# Mutating a nanobody against a bacterial Fe-S oxidoreductase

Target, a bacterial Fe-S oxidoreductase (possibly one domain of it): MKNNIFNGQISGRKEIHTKDKIRFDCHPEVACFTRCCKDADMYLYPYDIIRMKKGLGISSDRFLEQYSIQAIRDNPYFPSLMLKMSDDQEKSCPFLSPEGCTIYKDRPFSCRSYPLERAVARSGDENGRKVLYFIMRHSYCLGHKESREWTVTEWIEDQEMELYNEMNDLWVDIDSTFRVNPWGSQGIDSPALKMAFMACFNIDMFKKFIFESSFLSRFDLPGERIEKLKRSDVELMKFGFDWTKFFLTGSGPLVLTRPETDPS

Starting nanobody, numbered sequentially along the chain: EVQLVESGGGLVQPGGSLTLSCAASGFTVSGNIMAWYRQAPGKKRELVAGILLLGGKIYMDSVKGRFTISRDNAKNSVYLQMNSLRAEDTAVYYCATDTDGFLPFPDVWGQGTLVTVSS

Here is the predicted structure of the unmutated complex.
């Protein structure tokens, strides 16, 4: 019996392709509207933090404190970040209102992408990255009974998923480096882990740290990139990923500057 | 208490070799960035080599191909193998660790070991 990784049934689900059709629509008139906002395990990617904090008008440290919990889940050597649900009986999303999601434009990837699941597998082939798509169906979801159809490509465009996909793919590469336990005997208490978490998730604290110290002068960075770090959270997060890769492996685009020679 | 103790310095002729050792106590070298710095008379302390959390190595340009940093987790030690030594390699060499991930912001230093390269 062949390994089922590449037979179109990864995780026991049938693979779909970019030209295949998705039947789905969700709107306030669907009878199950907002049911998915209750009792959910909602994992948050680093880019979700950028979008959600923007939608709420708060800093990343305030977002993480107020709306997130950390737990060891999928990666045994790095915490998973999850949305903190309300303590009500239904475990409602804190952003649920009678009119729907109060941060809909900036909702996290899992809410944005449903029903489309996207997985990236590294192939043994040269050039080898393979993107796989699947359809998720919650038993309560009536959106699958709506008549509207989309190709996978149309759904990705309509849901504005391109930047989410890009940033999440970069994050997965970083997360995979944690899976080999770089932290030594200190494990979850490692200062290096805490720095990685700040650089990847607590982006406003990372920004403060790198600009309020001599941090940036230690790297050979173009002035244009330094200016982008000031004005773009996406560029700042990519820099955080680059730095994390650097201090773990020494690889990637960051290069240390030479110390200046004292003329005296 | 956290300590780094260097050894292995000395007088050597140009073209010779030395191995520097750094014994760590109070923490483990695994899970920490470990580095060698040097300071020649009248110059600022400069990074020579580093070994990163997953074993990646970095070197200053002038020592690439001549120096090798290594780590022995069982002995809780870091080494600098120095080959093809030159007069300009004369310096006090320091072992350092960066517990908060800010290379080149080491927060623990050894006392240093002198390497003199002269005929």
């Amino acid at each position: 019996m062949k390994n089922n990784i590449f037979n179109g049934q990864i995780s026991g689900r049938k693979e779909i392709h970019t030209k295949d059709k998705i039947r789905f629509d969700c709107h306030p008139e669907v009878a199950c509207f907002t049911r998915c906002c209750k009792d959910a395990d909602m994992y948050l990617y680093p880019y979700d933090i950028i979008r959600m904090k923007k939608g709420l008008g708060i800093s990343s440290d305030r977002f993480l404190e107020q709306y997130s919990i950390q737990a060891i889940r999928d990666n045994p050597y790095f915490p998973s970040l999850m949305l903190k649900m309300s303590d009500d009986q239904e475990k409602s999303c804190p952003f649920l209102s009678p009119e729907g999601c109060t941060i809909y434009k900036d909702r996290p990837f899992s809410c944005r992408s449903y029903p489309l699941e996207r997985a990236v597998a590294r192939s043994g082939d040269e050039n080898g990255r393979k993107v796989l798509y699947f359809i998720m169906r919650h038993s309560y979801c009536l959106g699958h009974k709506e008549s509207r159809e989309w190709t996978v490509t149309e759904w990705i465009e309509d849901q504005e998923m391109e930047l989410y996909n890009e940033m999440n793919d970069l994050w997965v590469d970083i997360d995979s480096t944690f899976r080999v336990n770089p932290w030594g005997s200190q494990g979850i208490d490692s200062p290096a882990l805490k720095m990685a978490f700040m650089a990847c998730f607590n982006i406003d604290m990372f920004k403060k740290f790198i600009f309020e110290s001599s941090f940036l002068s230690r790297f050979d960075l173009p002035g244009e990139r330094i200016e982008k770090l000031k004005r773009s959270d996406v560029e700042l997060m990519k820099f955080g990923f680059d730095w994390t890769k650097f201090f773990l492996t020494g690889s990637g685009p960051l290069v240390l500057t030479r110390p200046e020679t004292d003329p005296s | 208490e956290v300590q780094l103790v260097e050894s292995g310095g000395g007088l050597v002729q140009p073209g010779g070799s030395l191995t520097l050792s750094c014994a760590a106590s109070g923490f483990t070298v695994s899970g920490n960035i470990m580095a060698w710095y040097r300071q020649a008379p009248g110059k600022k302390r400069e990074l020579v080599a580093g070994i990163l959390l997953l074993g990646g190595k970095i070197y200053m340009d002038s020592v690439k191909g001549r120096f090798t940093i290594s780590r022995d987790n069982a002995k809780n030690s870091v080494y600098l193998q120095m080959n093809s030594l030159r007069a300009e390699d004369t310096a006090v060499y320091y072992c350092a660790t960066d517990t908060d991930g800010f290379l080149p912001f080491p927060d623990v230093w050894g006392q240093g070991t002198l390497v003199t390269v002269s005929s």

All structures and binding outcomes here were computed, not measured.

## L52→K and G101→W

The nanobody's L52, in CDR2, lay against target F247, T249 and G250, while G101 in CDR3 grazed F247. Introduced together, L52→K and G101→W were a large setback for predicted binding. The mutant could not be placed reliably on the target. A buried charge or excess bulk beside F247 could have been responsible, and the starting design remained the parent sequence.

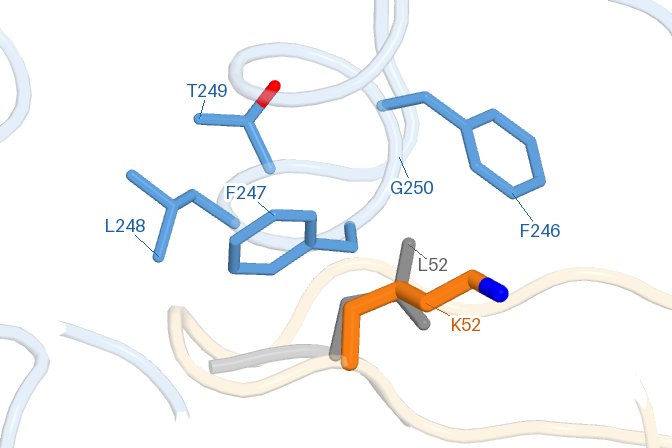
L52→K near target F247, T249 and G250, with the old side chain gray, the new one orange and target residues blue. Here and below, any dashes link polar atoms that lie close in one sampled model; some don't hold up in repeat predictions, and the text doesn't count them.

## L53→R and F105→T

In CDR2, L53 contacted target W183, F247 and L248 and shared a backbone hydrogen bond with F247. In CDR3, F105 met target S214, F215 and R218. For the L53→R, F105→T mutant, predicted affinity decreased sharply relative to the parent sequence. No dependable binding mode emerged. Arginine probably suited that nonpolar patch poorly, though its effect was not separated from the loss of phenylalanine.

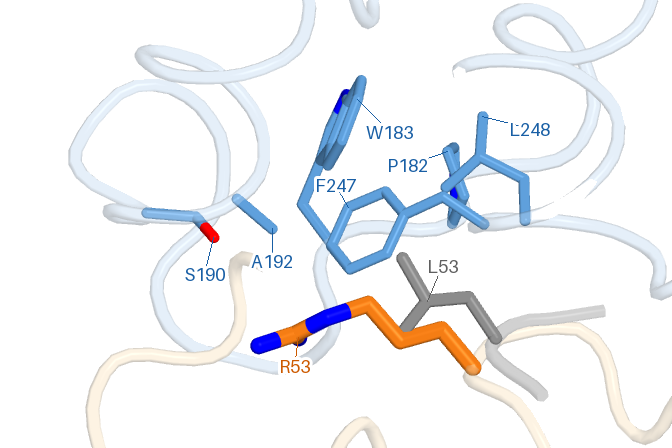
L53→R beside target W183, F247 and L248.

## G31→S and I58→F

G31 in CDR1 lightly touched target P182, W183 and G184, and I58 in CDR2 skimmed target F246, G250 and L256. With G31→S and I58→F in place, predicted binding fell. The modelled complex was too uncertain for its contacts to explain why.

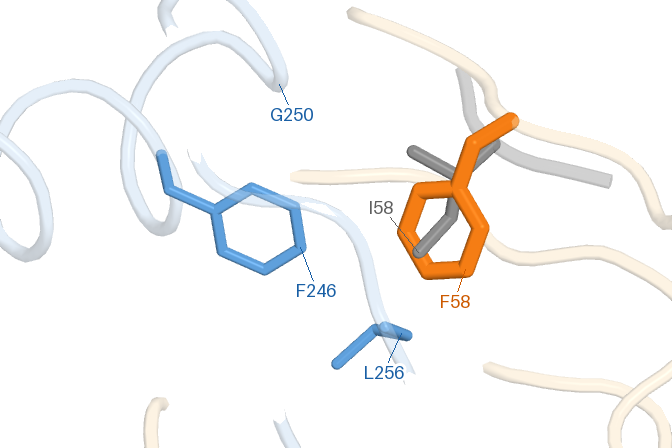
I58→F near target F246, G250 and L256.

## L52→M

L52→M replaced the CDR2 leucine resting on target F247, T249 and G250. In this binder, it was an improvement for predicted binding, and the mutant became the parent sequence. Methionine kept the same partners, while binder L53 gained packing against target P182 and binder I58 against target F246 and G250. A flexible, unbranched side chain may have let the whole loop settle closer.

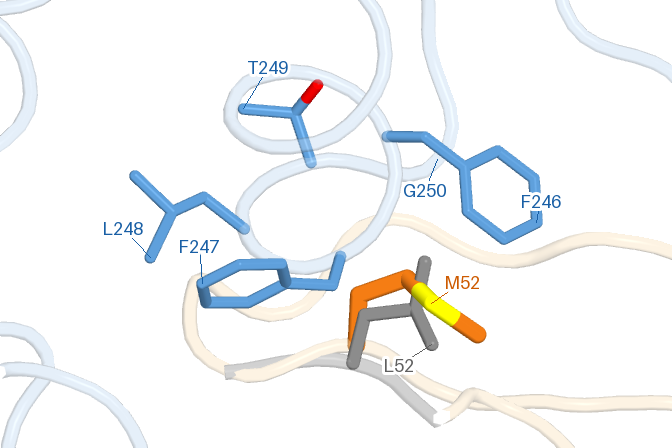
L52→M beside target F247, T249 and G250.

## P104→N and F105→G

In the new parent sequence, CDR3 residues P104 and F105 leaned on target F219 and R218, respectively. For the P104→N, F105→G mutant, computed affinity increased, and both mutations were carried forward.

The new residues made only glancing contact, both with target R218 and N104 also with S213. Elsewhere, the backbones of binder G101 and F102 gained hydrogen bonds to target W243 and R218, respectively, and binder D100 replaced F102 against target M195. Removing a rigid proline and a bulky ring plausibly let CDR3 rearrange, but neither mutation could be credited alone.

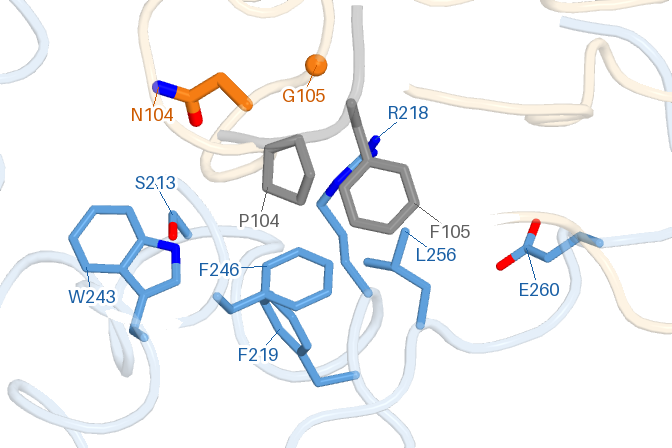
P104→N and F105→G with target S213, R218, F219 and W243.

## G31→L and I58→D

G31 in CDR1 sat at the edge of target P182, W183 and G184, while I58 in CDR2 now pressed against target F246 and G250. With G31→L and I58→D in place, modelled binding fell steeply. No trustworthy pose was found. Aspartate would be costly to bury against a phenylalanine, although the leucine might also have crowded the target loop.

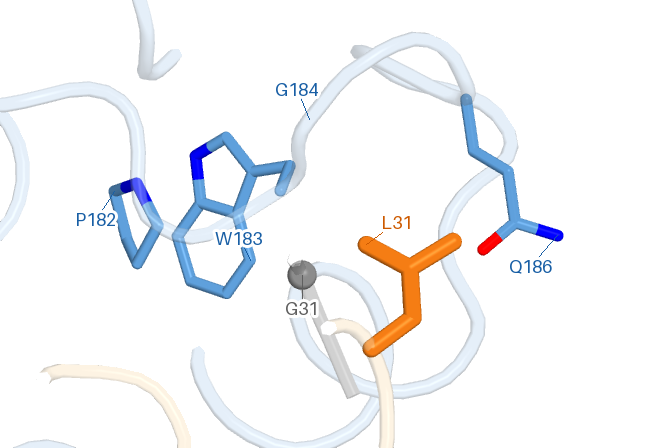
G31→L near target P182, W183, G184 and Q186.

## D100→N

D100→N removed the charge from the CDR3 residue lying against target M195. It was an essentially neutral change for predicted binding, so the parent sequence stayed as it was. N100 only brushed target P191 and M195, and binder M52 lost its packing with target G250. The charge here seemed to matter little.

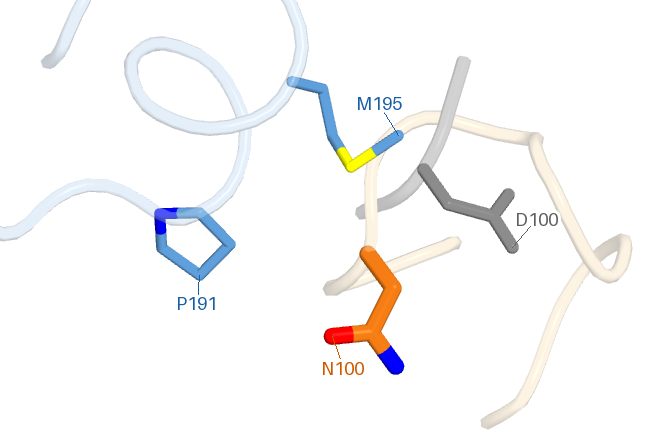
D100→N beside target P191 and M195.

## L103→S

L103 in CDR3 rested on target F215. For the L103→S mutant, predicted affinity increased relative to the parent sequence, and the mutation was kept. Serine contacted both F209 and F215 on the target, while binder D100 eased away from target M195. The smaller side chain may have let the loop approach these aromatic rings more closely.

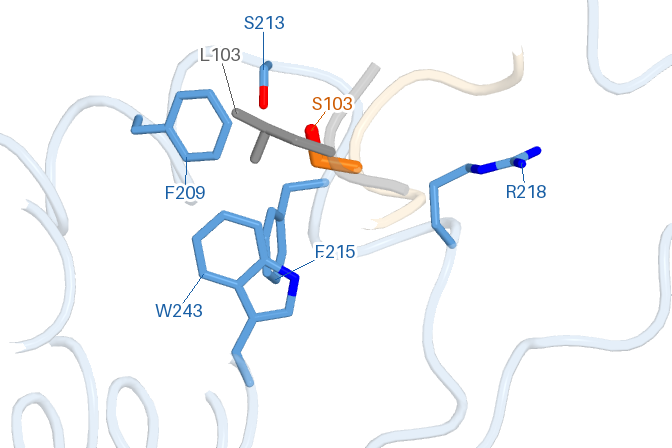
L103→S with target F209, F215 and R218.

## L53→W

L53 in CDR2 was nestled among target P182, F247 and L248, with its backbone hydrogen-bonded to that of F247. With L53→W in place, predicted binding fell a long way. The mutant had no reliable placement. Tryptophan is also hydrophobic, so its large, rigid ring was the likely problem.

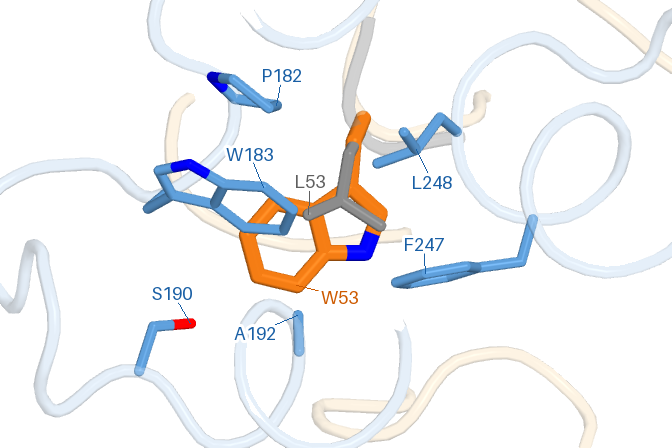
L53→W among target P182, W183, F247 and L248.

## L53→M and D100→N

Binder L53 still lay against target P182, F247 and L248, while D100 in CDR3 only skirted target M195 and W243. Together, L53→M and D100→N were an improvement for predicted binding, and both entered the parent sequence.

M53 kept target F247 and L248, traded P182 for W183 and A192, and moved its backbone hydrogen bond from F247 to L248. Binder N100 stayed peripheral, and N104 gained a hydrogen bond to target R218. Since D100→N alone had been neutral in an earlier background, methionine's flexible reach was the likelier source of the gain.

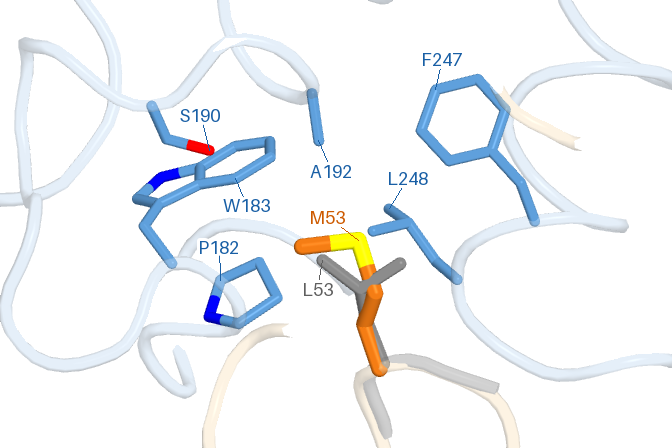
L53→M with target W183, A192, F247 and L248.

## I33→Y and M53→W

I33 in CDR1 contacted target F247, and M53 in CDR2 spanned target W183, A192, F247 and L248. For the I33→Y, M53→W mutant, computed affinity dropped far below that of the parent sequence. No credible complex was obtained. Tryptophan at 53 had produced a similar result by itself, so the tyrosine's effect remained unknown.

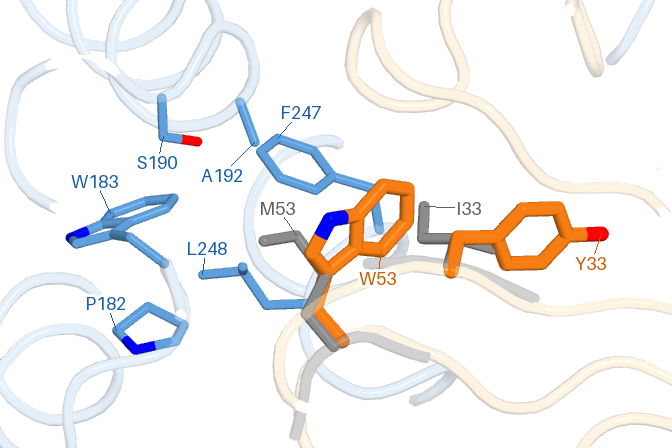
I33→Y and M53→W near target W183, F247 and L248.

## L54→I and F102→L

L54 in CDR2 touched target T177, V180, P182 and L248, sharing a backbone hydrogen bond with L248. F102 in CDR3 had by now shifted onto target F246 and L256. With L54→I and F102→L in place, predicted binding fell.

Both residues kept their partners, and binder S103 added packing against target W243, so the contacts did not explain the decline. Isoleucine's different branching or the missing aromatic ring may have loosened the fit.

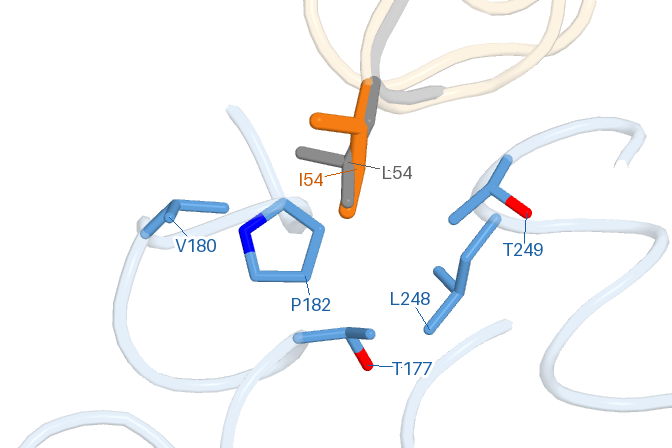
L54→I beside target T177, V180, P182 and L248.

## G101→F and N104→F

In CDR3, G101 hydrogen-bonded through its backbone to target W243, and N104 hydrogen-bonded to target R218. Introducing G101→F and N104→F was a setback for modelled binding.

F101 kept the backbone bond and spread over target P191, A192, M195, W243 and F247, while F104 met target F209 and S213. However, target R218 lost its hydrogen bonds to binder position 104 and the S103 backbone. The added packing apparently did not make up for them.

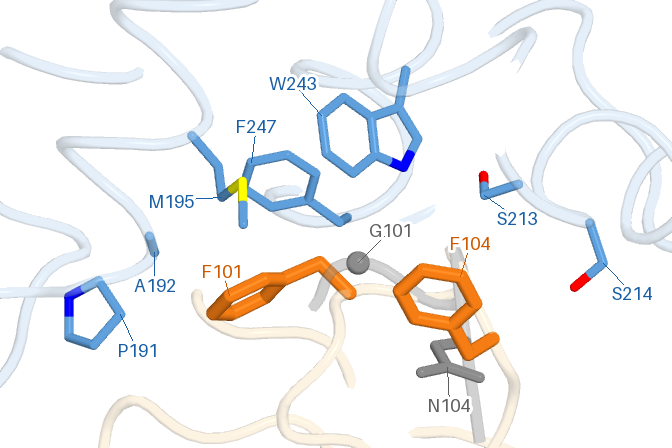
G101→F and N104→F with target M195, S213, W243 and F247.

## F102→R

F102→R put a charge in place of the CDR3 ring lying on target F246 and L256. Predicted affinity decreased greatly relative to the parent sequence.

R102 lay against target F209 instead, while binder S103 picked up target W243 and binder N104 picked up target F209 and F215. In CDR2, M52 lost target G250, M53 lost its backbone bond to target L248, and L54 lost target T177. Such widespread shifts suggested that the phenylalanine had helped position both loops.

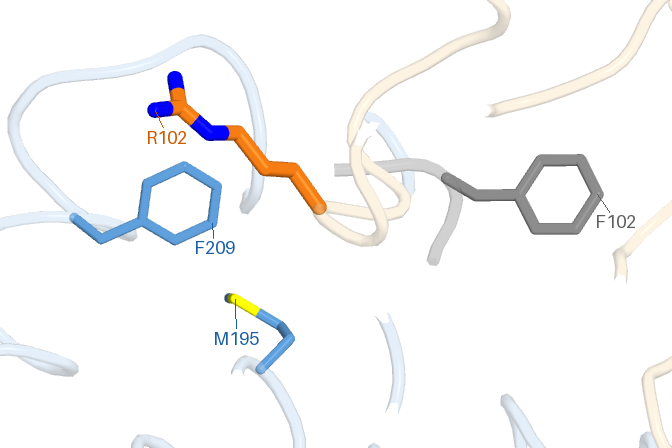
F102→R near target M195 and F209, with the old binder superimposed on the new pose.

## G31→E

G31 in CDR1 had only marginal contact with target P182, W183 and G184. With G31→E in place, predicted binding stayed about level, and the mutation was not kept.

Glutamate rested against target G184 and hydrogen-bonded to S185, including its backbone. Meanwhile, binder M53 lost its packing with target W183 and F247 and its backbone bond to L248. Gains at the rim seemed to be offset by losses in the hydrophobic patch.

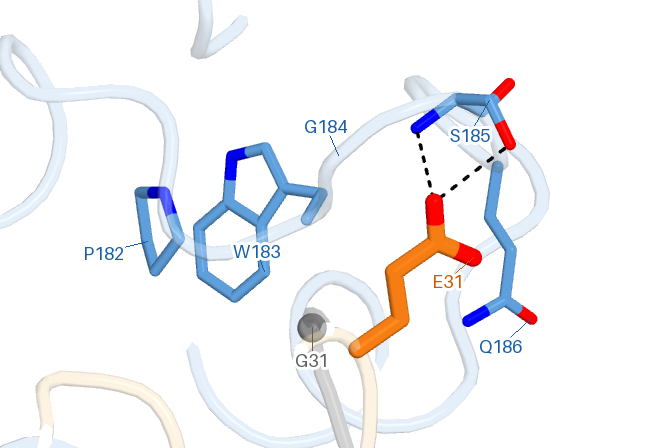
G31→E beside target W183, G184 and S185.

## N32→H and M53→V

N32 in CDR1 just reached target Q186, while M53 in CDR2 covered target W183, A192, F247 and L248. In this binder, N32→H with M53→V was a setback for predicted binding.

H32 formed a hydrogen bond to target Q186. V53 packed only against target P182 and L248, and its backbone bond switched from L248 to F247. Valine was probably too short to fill the site, though the histidine could also have contributed.

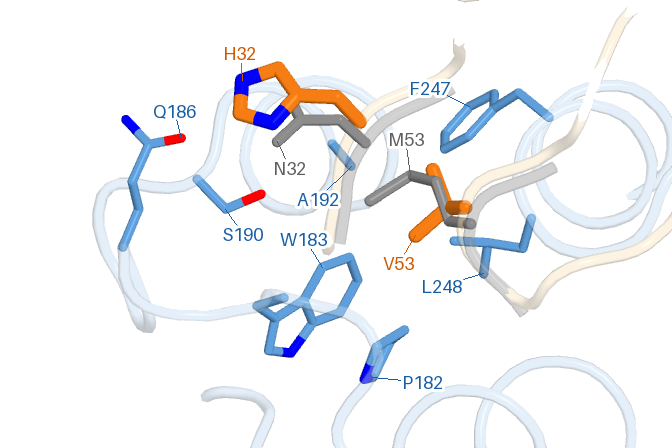
N32→H and M53→V with target P182, Q186, F247 and L248.

## G101→R

G101→R added a long, charged side chain where the CDR3 backbone bonded to target W243. The mutant's computed affinity was far lower than that of the parent sequence.

R101 preserved that bond and contacted target A192, M195, W243 and F247, but binder S103 lost its backbone bond to target R218, as it had in the mutant carrying F101. Bulk here probably displaced the loop, and a charge in such nonpolar surroundings may have added to the cost.

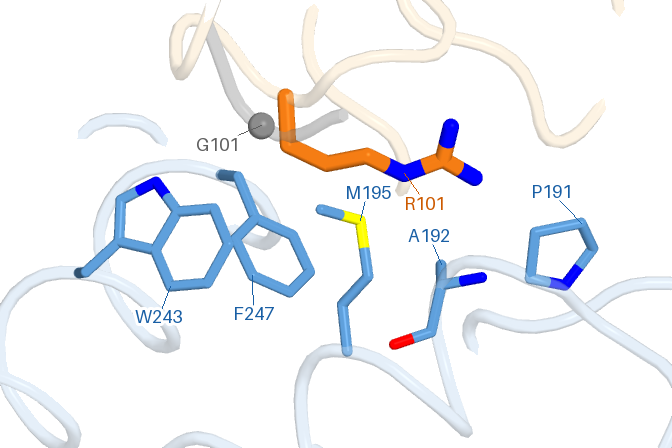
G101→R among target A192, M195, W243 and F247.

## The overall best design

The best design carried L52→M, L53→M, D100→N, L103→S, P104→N and F105→G. Its predicted binding was far better than the starting nanobody's, and its interface was modelled with confidence.

Its sequence: EVQLVESGGGLVQPGGSLTLSCAASGFTVSGNIMAWYRQAPGKKRELVAGIMMLGGKIYMDSVKGRFTISRDNAKNSVYLQMNSLRAEDTAVYYCATDTNGFSNGPDVWGQGTLVTVSS

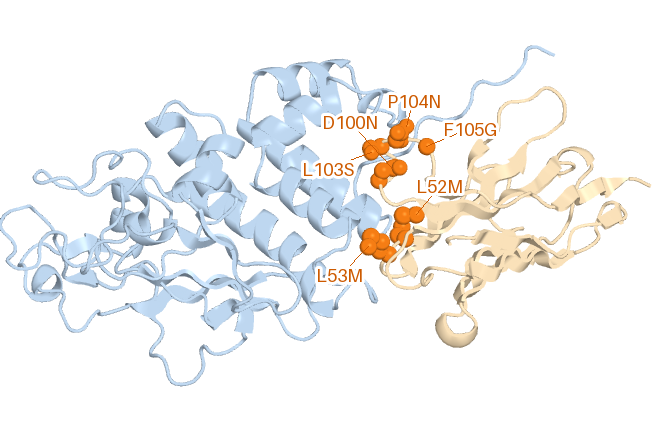
The whole final complex, with the target pale blue, the binder pale orange and side chains that differ from the start as orange spheres.

## What this target wants from a binder

The predictions favored medium-sized hydrophobic side chains around the target's F246 to G250 stretch. On the binder, that meant flexible methionines at 52 and 53 and leucine at 54, with the backbones of 53 and 54 hydrogen-bonded to target L248. Binder I33 and I58 flanked them on target F247 and F246, although neither was mutated alone.

In CDR3, the favored arrangement was glycine at 101 bonding to target W243, phenylalanine at 102 against target F246 and L256, and a small serine at 103 by target F209 and F215. Asparagine at 104, introduced along with glycine at 105, joined the S103 backbone in bonding to target R218.

The predictions argued against tryptophan at binder position 53 and arginine at 101 or 102. Charges at 52, 53 and 58 also fared poorly, but were seen only in double mutants. Extra contacts brought no predicted benefit when they came at the expense of M53's packing or the hydrogen bonds to target R218.